Substitutions in an antibody Fv directed at a barstar family protein

An acidic surface with exposed hydrophobic side chains poses a mixed chemical problem: a binder must cover the nonpolar atoms while compensating nearby carboxylates and backbone groups for the water they lose. The helices and loops of a barstar family protein from Enterobacterales presented such a site to an antibody Fv. All structures and binding outcomes described here were computed, and none was measured.

Target sequence: MIFKFYEKYPSLDISQVFCARIDPEIRLSSELLKSFYYLLWFPGYFGFNWDALNDCLCDLSWIDSKKIVIIHEKLPELLDGEKVIYLDILSHAVLSWQDDNALDFEVYFKQEDKQQIEELLTLAKRNEESKG

Starting Fv: VH: EVQLQQSGAELVRAGSSVKMSCKASGYTYTSYNINWVKQRPGQGLEWIGYINLDNGVTKYNEKFKGKTTLTVDKSSSTAYMQLRSLTSEDSAVYFCARKLGYGSFGALAYWGQGTTLTVSS VL: DIQMTQTTSSLSASLGDRVTISCRASQDIRNHLNWYQQKPDGTVSLLIYYASKLQSGVPSRFSGSGSGTDYSLTISNLEQEDIATYFCQQARGGQLTFGGGTKLEIK

Folding the sequences together gives this model.
């Protein structure tokens, strides 16, 4: 399973885990990108676009922690196409770190959002295939 | 389908400047970086830098900072690369390229056909 | 800067052979290593990304392997259409650098 789904907010030891909580009130991609910039200490060259988010989530070398956790209490209410892009980026970042001993990178969503998230990820896969 | 169409071949004098283009089409979201790559005759590939089509943010390989200027026309989805103070070292094929997609690990899946630049003395 | 080295610049092999092309990074690139094919007409195509993932539409006779600083591209039944120059490329740290290329020819 790429993402972790919770019913009860996870109990995390913040002395061992670098945790970023995504504000449930975010409704714009610009707000979301700015939130990531500050929460994960992105470098000053961050371009505030989806490509830049992807590059930074697949690097994270400026954070001195063995475990980074991104927690959502709510899937942000972005435009539907943007939700697909966001989830695609997060899923590929998780996969990027899956076989790497340098960093344990986890993304949490609430259990009630699981069905919507799985549907959006299926749509992302379909869109890639239909471009052939 | 994603397509990157580059401008035609250029023959220019040493010391002058040249500007070439890369028009992106065939996708619905335009917040991708357009990367530029140089290939001298019989040589390998050298990354020049990128520009974001949506907000114009650039990143340059340090080697090319004094040589190149990347710009964008968002309304036409066209990236431009200007090379200044041309020398014979600038004679090359220049490609534009775009990443595979989000979560692509930096892989460049879409390539333009290349623009050949010949610099004459 | 992360430098990419392909020590073999030219390689000759026979049709049907198994061919391995090597690529070495100057530092650990955490599998952020991609392989490209450039046909004689100049056309560049992505073959392998993230060290071992096969790009859509690429024949299964192509495979990638390696980790850390050492990576390889393998062609496991060389065909005439595989005559090309092969480049590795790293994408760690926001910089892109390519290996010098390996030109593959048929004996």
């Amino acid at each position: 399973m790429i993402f972790k789904f919770y019913e009860k907010y996870p109990s995390l030891d913040i002395s061992q885990v670098f945790c970023a909580r995504i504000d449930p009130e975010i409704r714009l991609s610009s707000e979301l990108l700015k939130s990531f910039y500050y929460l994960l200490w992105f470098p000053g060259y961050f371009g505030f676009n989806w490509d830049a988010l992807n590059d930074c989530l697949c690097d994270l070398s400026w954070i001195d922690s063995k475990k980074i956790v991104i927690i959502h209490e709510k899937l942000p209410e972005l435009l539907d196409g943007e939700k697909v892009i966001y989830l695609d980026i997060l899923s590929h970042a998780v996969l990027s770190w899956q076989d790497d001993n340098a960093l344990d990178f986890e993304v949490y969503f609430k259990q009630e959002d699981k069905q919507q998230i799985e549907e959006l990820l299926t749509l992302a896969k379909r869109n890639e295939e239909s471009k052939g | 389908e994603v397509q990157l169409q580059q401008s035609g071949a250029e023959l220019v004098r040493a010391g002058s400047s040249v500007k070439m283009s890369c028009k992106a089409s065939g996708y619905t979201y335009t917040s991708y970086n357009i990367n530029w790559v140089k290939q001298r005759p019989g040589q390998g590939l050298e990354w020049i830098g990128y520009i974001n089509l949506d907000n114009g943010v650039t990143k340059y390989n340090e080697k090319f900072k004094g040589k190149t200027t990347l710009t964008v026309d968002k309304s036409s989805s066209t990236a431009y690369m200007q090379l200044r103070s041309l020398t014979s070292e600038d004679s090359a094929v220049y490609f534009c390229a775009r990443k595979l997609g989000y979560g692509s690990f930096g892989a460049l899946a879409y390539w333009g056909q290349g623009t050949t630049l010949t610099v004459s003395s | 800067d992360i430098q990419m080295t392909q020590t073999t610049s030219s390689l000759s092999a026979s049709l049907g052979d198994r061919v391995t092309i090597s690529c070495r990074a100057s530092q650990d690139i955490r599998n952020h290593l991609n392989w490209y094919q450039q046909k004689p007409d100049g056309t560049v195509s992505l073959l392998i990304y993230y060290a071992s993932k096969l790009q859509s539409g690429v024949p299964s006779r192509f495979s990638g392997s390696g980790s850390g600083t050492d990576y390889s591209l393998t062609i496991s039944n060389l065909e005439q259409e595989d005559i090309a120059t092969y480049f590795c490329q790293q994408a760690r740290g926001g910089q892109l650098t390519f290996g010098g290329g390996t030109k593959l020819e048929i004996k």

Numbering is sequential along each chain. Antibody residues carry the prefix VH or VL, and unprefixed residues belong to the target. Each trial was built on and compared with the template, the best design up to that point.

Trial 1 put tyrosine in place of VH Asn55 and glutamine in place of VL Arg92, and the variant was predicted to bind far more weakly. VH Asn55 had hydrogen-bonded to the Gly47 backbone, whereas VL Arg92 had only grazed Asp59. The variant could not be placed reliably on the target, so loss of that short polar link was only a possible cause.

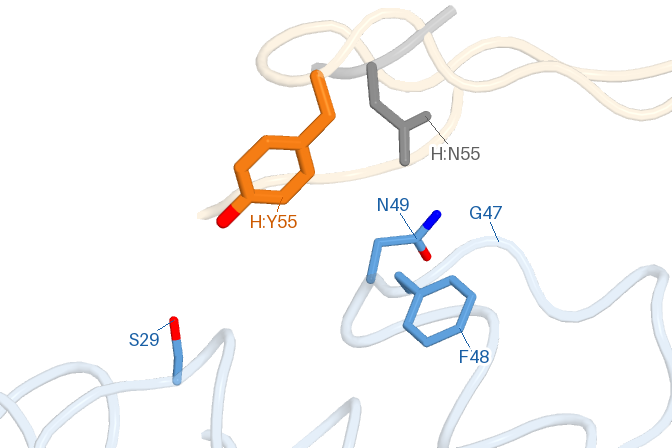
Tyrosine in place of VH Asn55 near target Gly47, Phe48 and Asn49, with the old side chain gray, the new one orange and target residues blue. These views use one predicted model apiece and draw its polar contacts as dashes; the description keeps to bonds found in a majority of the models.

With isoleucine in place of VH Tyr102 and tyrosine in place of VL Arg30, trial 2 was predicted to bind much more weakly. VH Tyr102 had rested against Trp50, Ile85 and Ile89, while VL Arg30 had lain against Trp97 and paired with Asp100. An aromatic ring and a salt bridge were thus removed from their sites together, and no dependable model of the complex emerged.

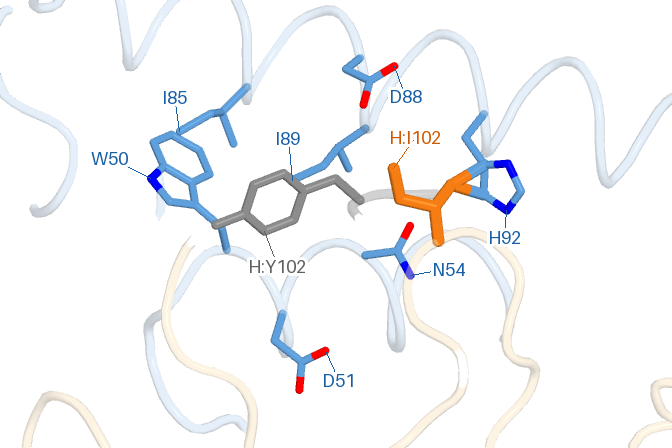
Isoleucine in place of VH Tyr102, beside target Trp50, Ile85 and Ile89.

Trial 3 combined leucine in place of VH Tyr29, methionine in place of VH Tyr32 and arginine in place of VH Asn52. It was predicted to bind more weakly. The original residues had met Ile85, Asp51 (marginally) and Asn49, respectively. The new binding orientation was uncertain, leaving the loss unexplained, and the starting Fv remained the template.

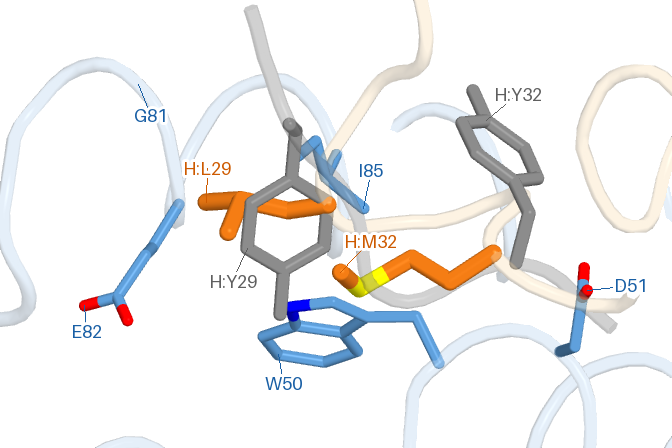
Leucine in place of VH Tyr29 and methionine in place of VH Tyr32, overlaid on the template pose near target Asp51 and Ile85.

Trial 4 introduced asparagine in place of VH Gly101, phenylalanine in place of VH Tyr102 and lysine in place of VL Ala91. Predicted to bind far more tightly, it became the template. In a shifted pose, VH Phe102 kept the contacts with Trp50, Ile85 and Ile89, added Asp51 and Asn54, and hydrogen-bonded through its backbone to Asn54. From previously unengaged positions, VH Asn101 brushed Asn54 and Glu128, and VL Lys91 brushed Asp55. VH Lys99 also gained a hydrogen bond to Asn54. Better seating of the ring and added positive charge may both have helped.

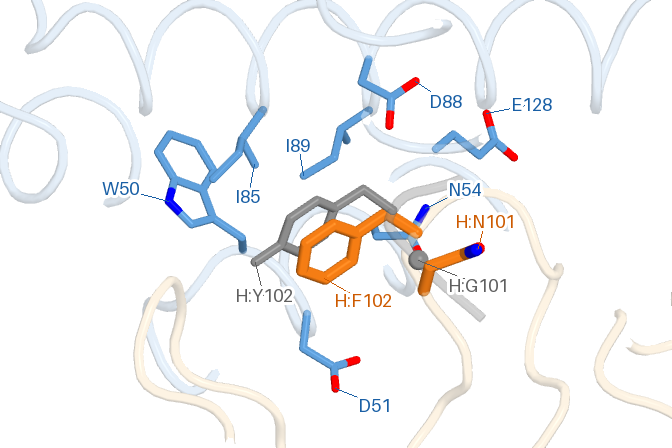
Phenylalanine in place of VH Tyr102 and asparagine in place of VH Gly101, with target Trp50, Asn54, Ile89 and Glu128.

Lysine in place of VH Asn33, serine in place of VH Asn55 and alanine in place of VH Phe102 made up trial 5, which was predicted to bind far more weakly. VH Asn33 had hydrogen-bonded to Asn49 and Asp51, and VH Asn55 to the Gly47 backbone. No reliable complex was obtained, but a methyl group was unlikely to cover the hydrophobic patch as the ring had.

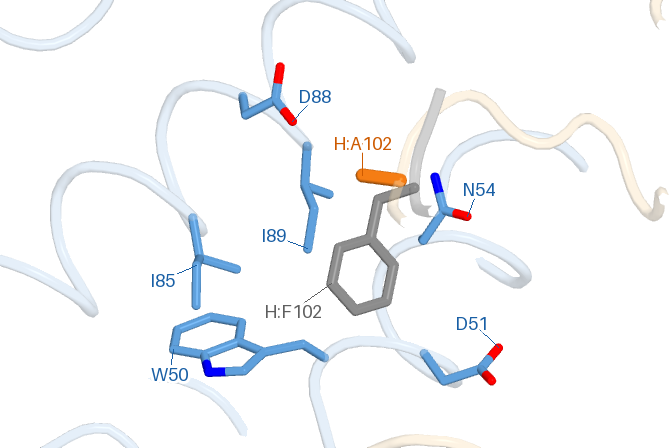
Alanine in place of VH Phe102, overlaid on the template pose near target Trp50, Ile85 and Ile89.

In trial 6, aspartate in place of VH Asn52, serine in place of VH Val57 and arginine in place of VL His32 gave a design predicted to bind more tightly. VH Asp52 lay against Asn49, giving up a bond to the Gly47 backbone, while VH Ser57 replaced nonpolar contacts with hydrogen bonds to that backbone and Asn49. Where the histidine had engaged Ser96, VL Arg32 bonded to the Cys58 backbone and formed a salt bridge with Asp100. The pose shifted, bringing VH Ser31 onto Trp50 and Ile85 as VH Phe102 left Trp50. Improved polar pairing plausibly underlay the gain, and all three substitutions were carried forward.

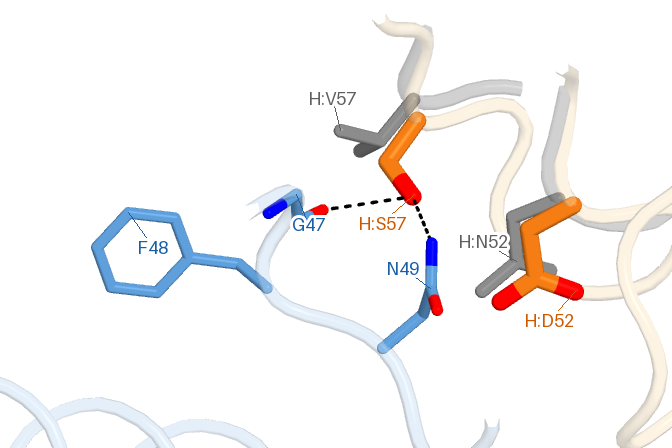
Serine in place of VH Val57 and aspartate in place of VH Asn52 near target Gly47 and Asn49, with the earlier Fv overlaid on the new pose.

Trial 7, with phenylalanine in place of VH Tyr32 and tyrosine in place of VH Gly103, was predicted to bind much more weakly. VH position 32 stayed peripheral. VH Tyr103 pressed against His92, which the glycine had scarcely reached, and hydrogen-bonded to Glu128. However, VH Ser31 left Trp50 and Ile85, and VH Lys99 lost its bond to the Asp51 backbone, suggesting that the new contacts came at the expense of existing ones.

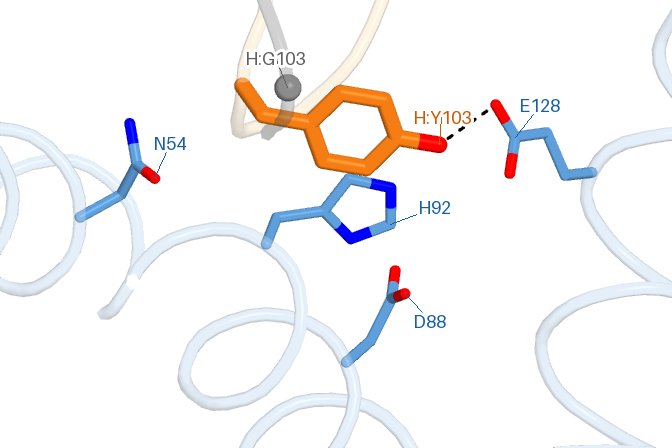
Tyrosine in place of VH Gly103, with target His92 and Glu128.

Trial 8 placed tyrosine in place of VH Phe102, histidine in place of VL Arg32 and isoleucine in place of VL Lys91. This Fv was predicted to bind far more weakly. The tyrosine contacted more of the target than the phenylalanine had, but the salt bridges from VL Arg32 to Asp100 and from VL Lys91 to Asp55 disappeared. Loss of positive charge was a likely contributor, although it was not tested alone.

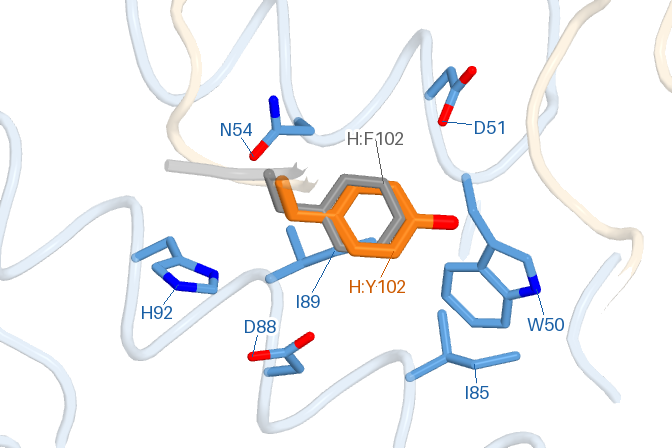
Tyrosine in place of VH Phe102, among target Asn54, Ile85, Ile89 and His92.

Alanine in place of VH Gly26, tyrosine in place of VH Asp52 and leucine in place of VL Arg30 were combined in trial 9, which was predicted to bind about as tightly as the template. VH Ala26 made no lasting contact. VH Tyr52 reached beyond Asn49 to hydrogen-bond with Asp51 and the Ala52 backbone, while VL Leu30 exchanged the Asp100 salt bridge for contact with Ala102. Gains and losses appeared to cancel in the shifted pose, and the template was kept.

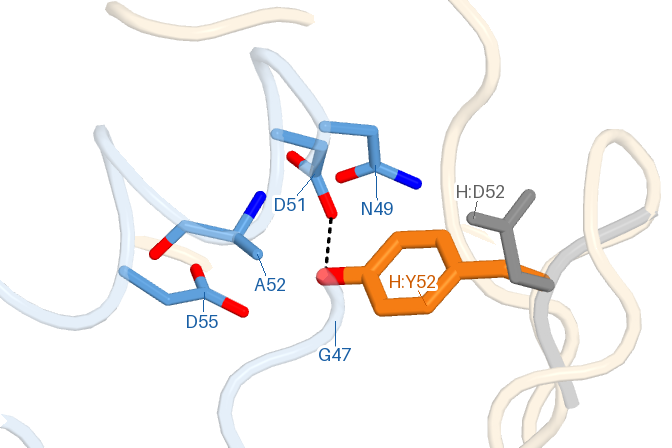
Tyrosine in place of VH Asp52 near target Asn49, Asp51 and Ala52, with the earlier Fv overlaid on the new pose.

Trial 10 carried tyrosine in place of VH Ser31, lysine in place of VH Asn33 and leucine in place of VL Lys53, and was predicted to bind far more weakly. VH Ser31 had fitted against Trp50 and Ile85, and VH Asn33 against Asn49 and Asp51, while VL Lys53 had skimmed Asp99. The larger VH side chains may have crowded the interface, but the pose was too uncertain to show this.

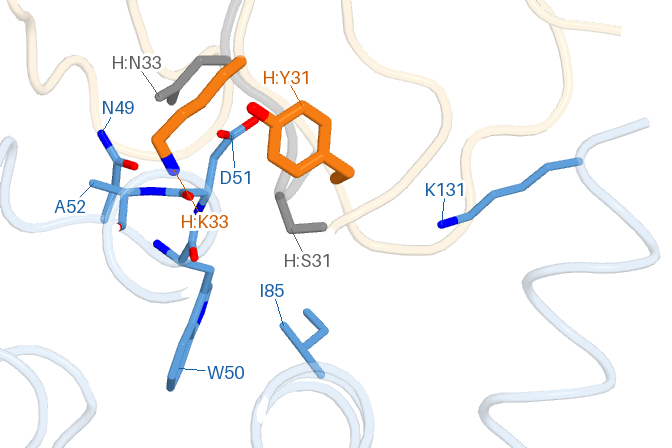
Lysine in place of VH Asn33 and tyrosine in place of VH Ser31, overlaid on the template pose near target Asn49, Trp50 and Asp51.

With tyrosine in place of VH Phe105 and isoleucine in place of VL Arg92, trial 11 was predicted to bind more tightly and became the template. VH Tyr105 stayed against Ser96 and added a hydrogen bond to its backbone, as a phenolic hydroxyl can. VL Ile92 gave up the salt bridge to Asp59, but VL Arg30 moved over from Asp100 to take it up, and VL Tyr50 hydrogen-bonded to Asp100. Both carboxylates thus kept partners, which may explain why losing a charge was tolerated.

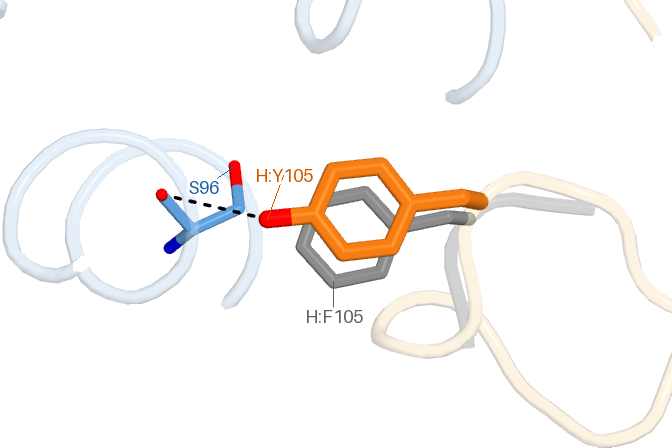
Tyrosine in place of VH Phe105, beside target Ser96.

Trial 12 tested leucine in place of VH Tyr29, serine in place of VH Asn33 and phenylalanine in place of VH Ser57. The variant was predicted to bind more weakly. VH Leu29 lost the tyrosine's hold on Ile85 and Asn127. VH Ser33 still engaged Asp51 and VH Phe57 rested on Gly47, but neither hydrogen-bonded to Asn49 as its predecessor had, which probably added to the loss.

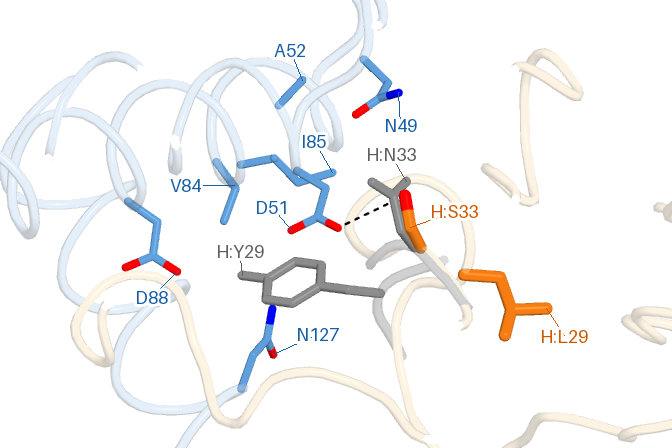
Serine in place of VH Asn33 and leucine in place of VH Tyr29, with target Asn49, Asp51, Ile85 and Asn127.

Arginine in place of both VH Tyr50 and VL Tyr50, in trial 13, gave an Fv predicted to bind much more weakly. VL Arg50 traded a hydrogen bond with Asp100 for a salt bridge with Asp99, and VH Arg50 remained at the fringe of Gly47 and Asn49. Nearby, VH Asn55 lost the Phe48 backbone and VH Lys59 lost Gly47. Extra positive charge apparently did not compensate for a disturbed fit along this loop.

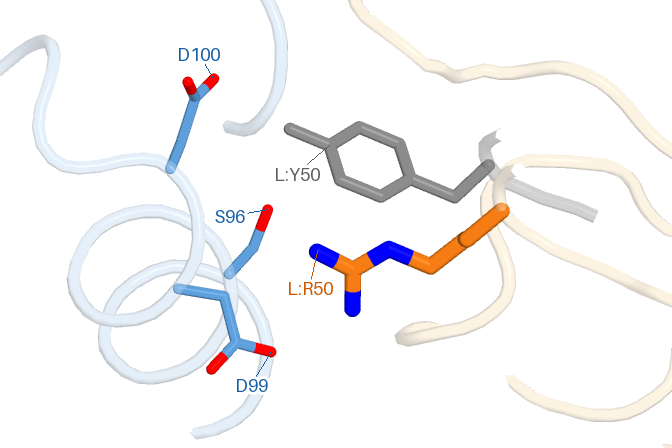
Arginine in place of VL Tyr50, with target Ser96, Asp99 and Asp100.

Trial 14 had leucine in place of VH Gly26, glutamine in place of VH Asn33 and phenylalanine in place of VH Gly103, and was predicted to bind more weakly. VH position 26 stayed out of contact. In a shifted pose, VH Phe103 settled against Asp88, Ile89 and His92, but VH Gln33, one methylene longer than asparagine, lost the hydrogen bonds to Asn49 and Asp51. VH Ser31 again left Trp50 and Ile85.

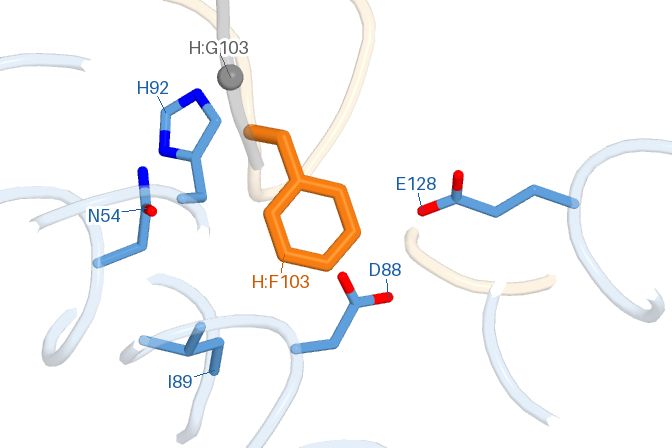
Phenylalanine in place of VH Gly103, with target Asp88, Ile89 and His92.

Aspartate in place of VH Gly103, serine in place of VL Arg30 and arginine in place of VL Lys91 formed trial 15, predicted to bind far more weakly. VL Arg91 preserved the Asp55 salt bridge, but VL Ser30 lost Asp59. VH Asp103 contacted His92 while bringing its carboxylate close to Glu128. An attraction was therefore removed and a probable repulsion added.

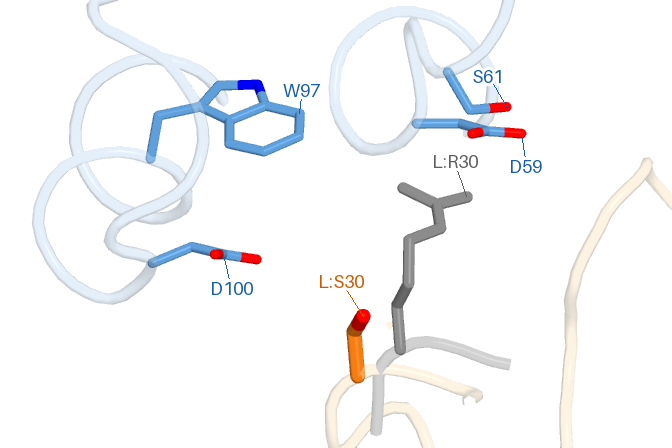
Serine in place of VL Arg30, with target Asp59, Trp97 and Asp100.

In trial 16, histidine in place of VH Tyr29 and leucine in place of VH Asp52 yielded a variant predicted to bind much more weakly. The smaller ring of VH His29 only skirted Ile85 and Asn127, without the tyrosine's hydrogen bond. VH Leu52 still lay against Asn49, but the pose moved and the bonds from VH Asn33 to Asn49 and VH Asn55 to Phe48 were lost. Either substitution could have been responsible.

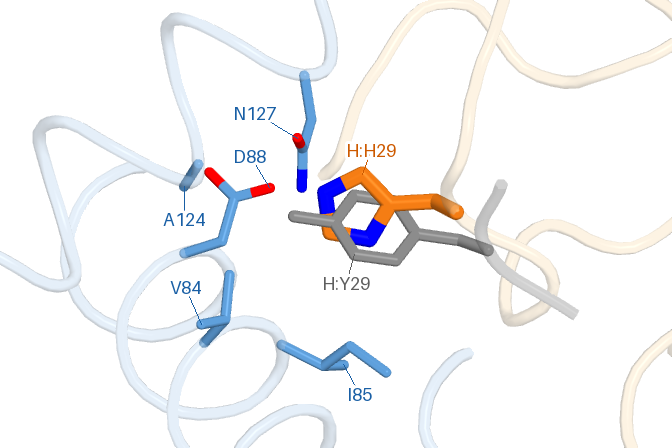
Histidine in place of VH Tyr29, with target Val84, Ile85 and Asn127.

Trial 17 brought lysine in place of VH Gly103 and tyrosine in place of both VL Arg30 and VL Arg32. It was predicted to bind far more weakly. The arginines had paired with Asp59 and Asp100, salt bridges that neutral rings could not reproduce. Without a trustworthy pose, the part played by the lysine near His92 remained unknown.

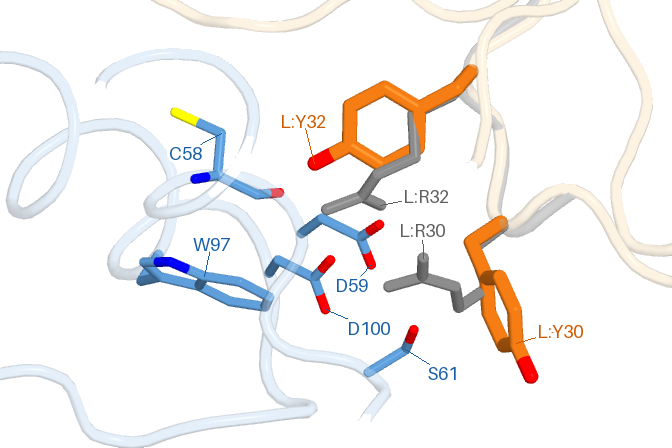
Tyrosine in place of both VL Arg30 and VL Arg32, overlaid on the template pose near target Cys58, Asp59 and Asp100.

The best design overall was that of trial 11, which had a confidently modelled interface and was predicted to bind far more tightly than the starting Fv. It had acquired VH Asp52, VH Ser57, VH Asn101, VH Phe102, VH Tyr105, VL Arg32, VL Lys91 and VL Ile92.

Final Fv: VH: EVQLQQSGAELVRAGSSVKMSCKASGYTYTSYNINWVKQRPGQGLEWIGYIDLDNGSTKYNEKFKGKTTLTVDKSSSTAYMQLRSLTSEDSAVYFCARKLNFGSYGALAYWGQGTTLTVSS VL: DIQMTQTTSSLSASLGDRVTISCRASQDIRNRLNWYQQKPDGTVSLLIYYASKLQSGVPSRFSGSGSGTDYSLTISNLEQEDIATYFCQQKIGGQLTFGGGTKLEIK

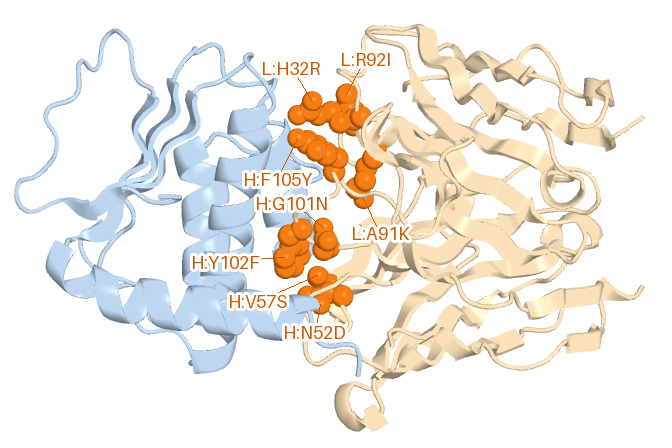
The whole final complex, with the target pale blue, the Fv pale orange and side chains that differ from the start as orange spheres.

Against this target, the predictions favored positive side chains matched to particular carboxylates: VH Lys99 to Asp51 and Asp55, VL Lys91 to Asp55, VL Arg30 to Asp59, VL Arg32 to Asp100 and VL Lys53 to Asp99. They favored aromatic rings on the helices, with VH Phe102 over Ile85, Ile89 and His92, VH Tyr29 at Ile85 and Asn127, and VH Tyr105 at Ser96. The stretch from Gly47 to Asp51 was best served by the compact polar residues VH Ser31, VH Asn33, VH Asn55 and VH Ser57, although VH position 52 accommodated tyrosine in one combination.

The predictions disfavored designs that replaced VH Tyr29, VH Asn33 or VH Gly103, removed the ring at VH position 102, or stripped two paired positive residues from VL. Added charge or extra contacts did not suffice where existing interactions were lost. Because every trial combined substitutions, these preferences remained inferences about individual positions.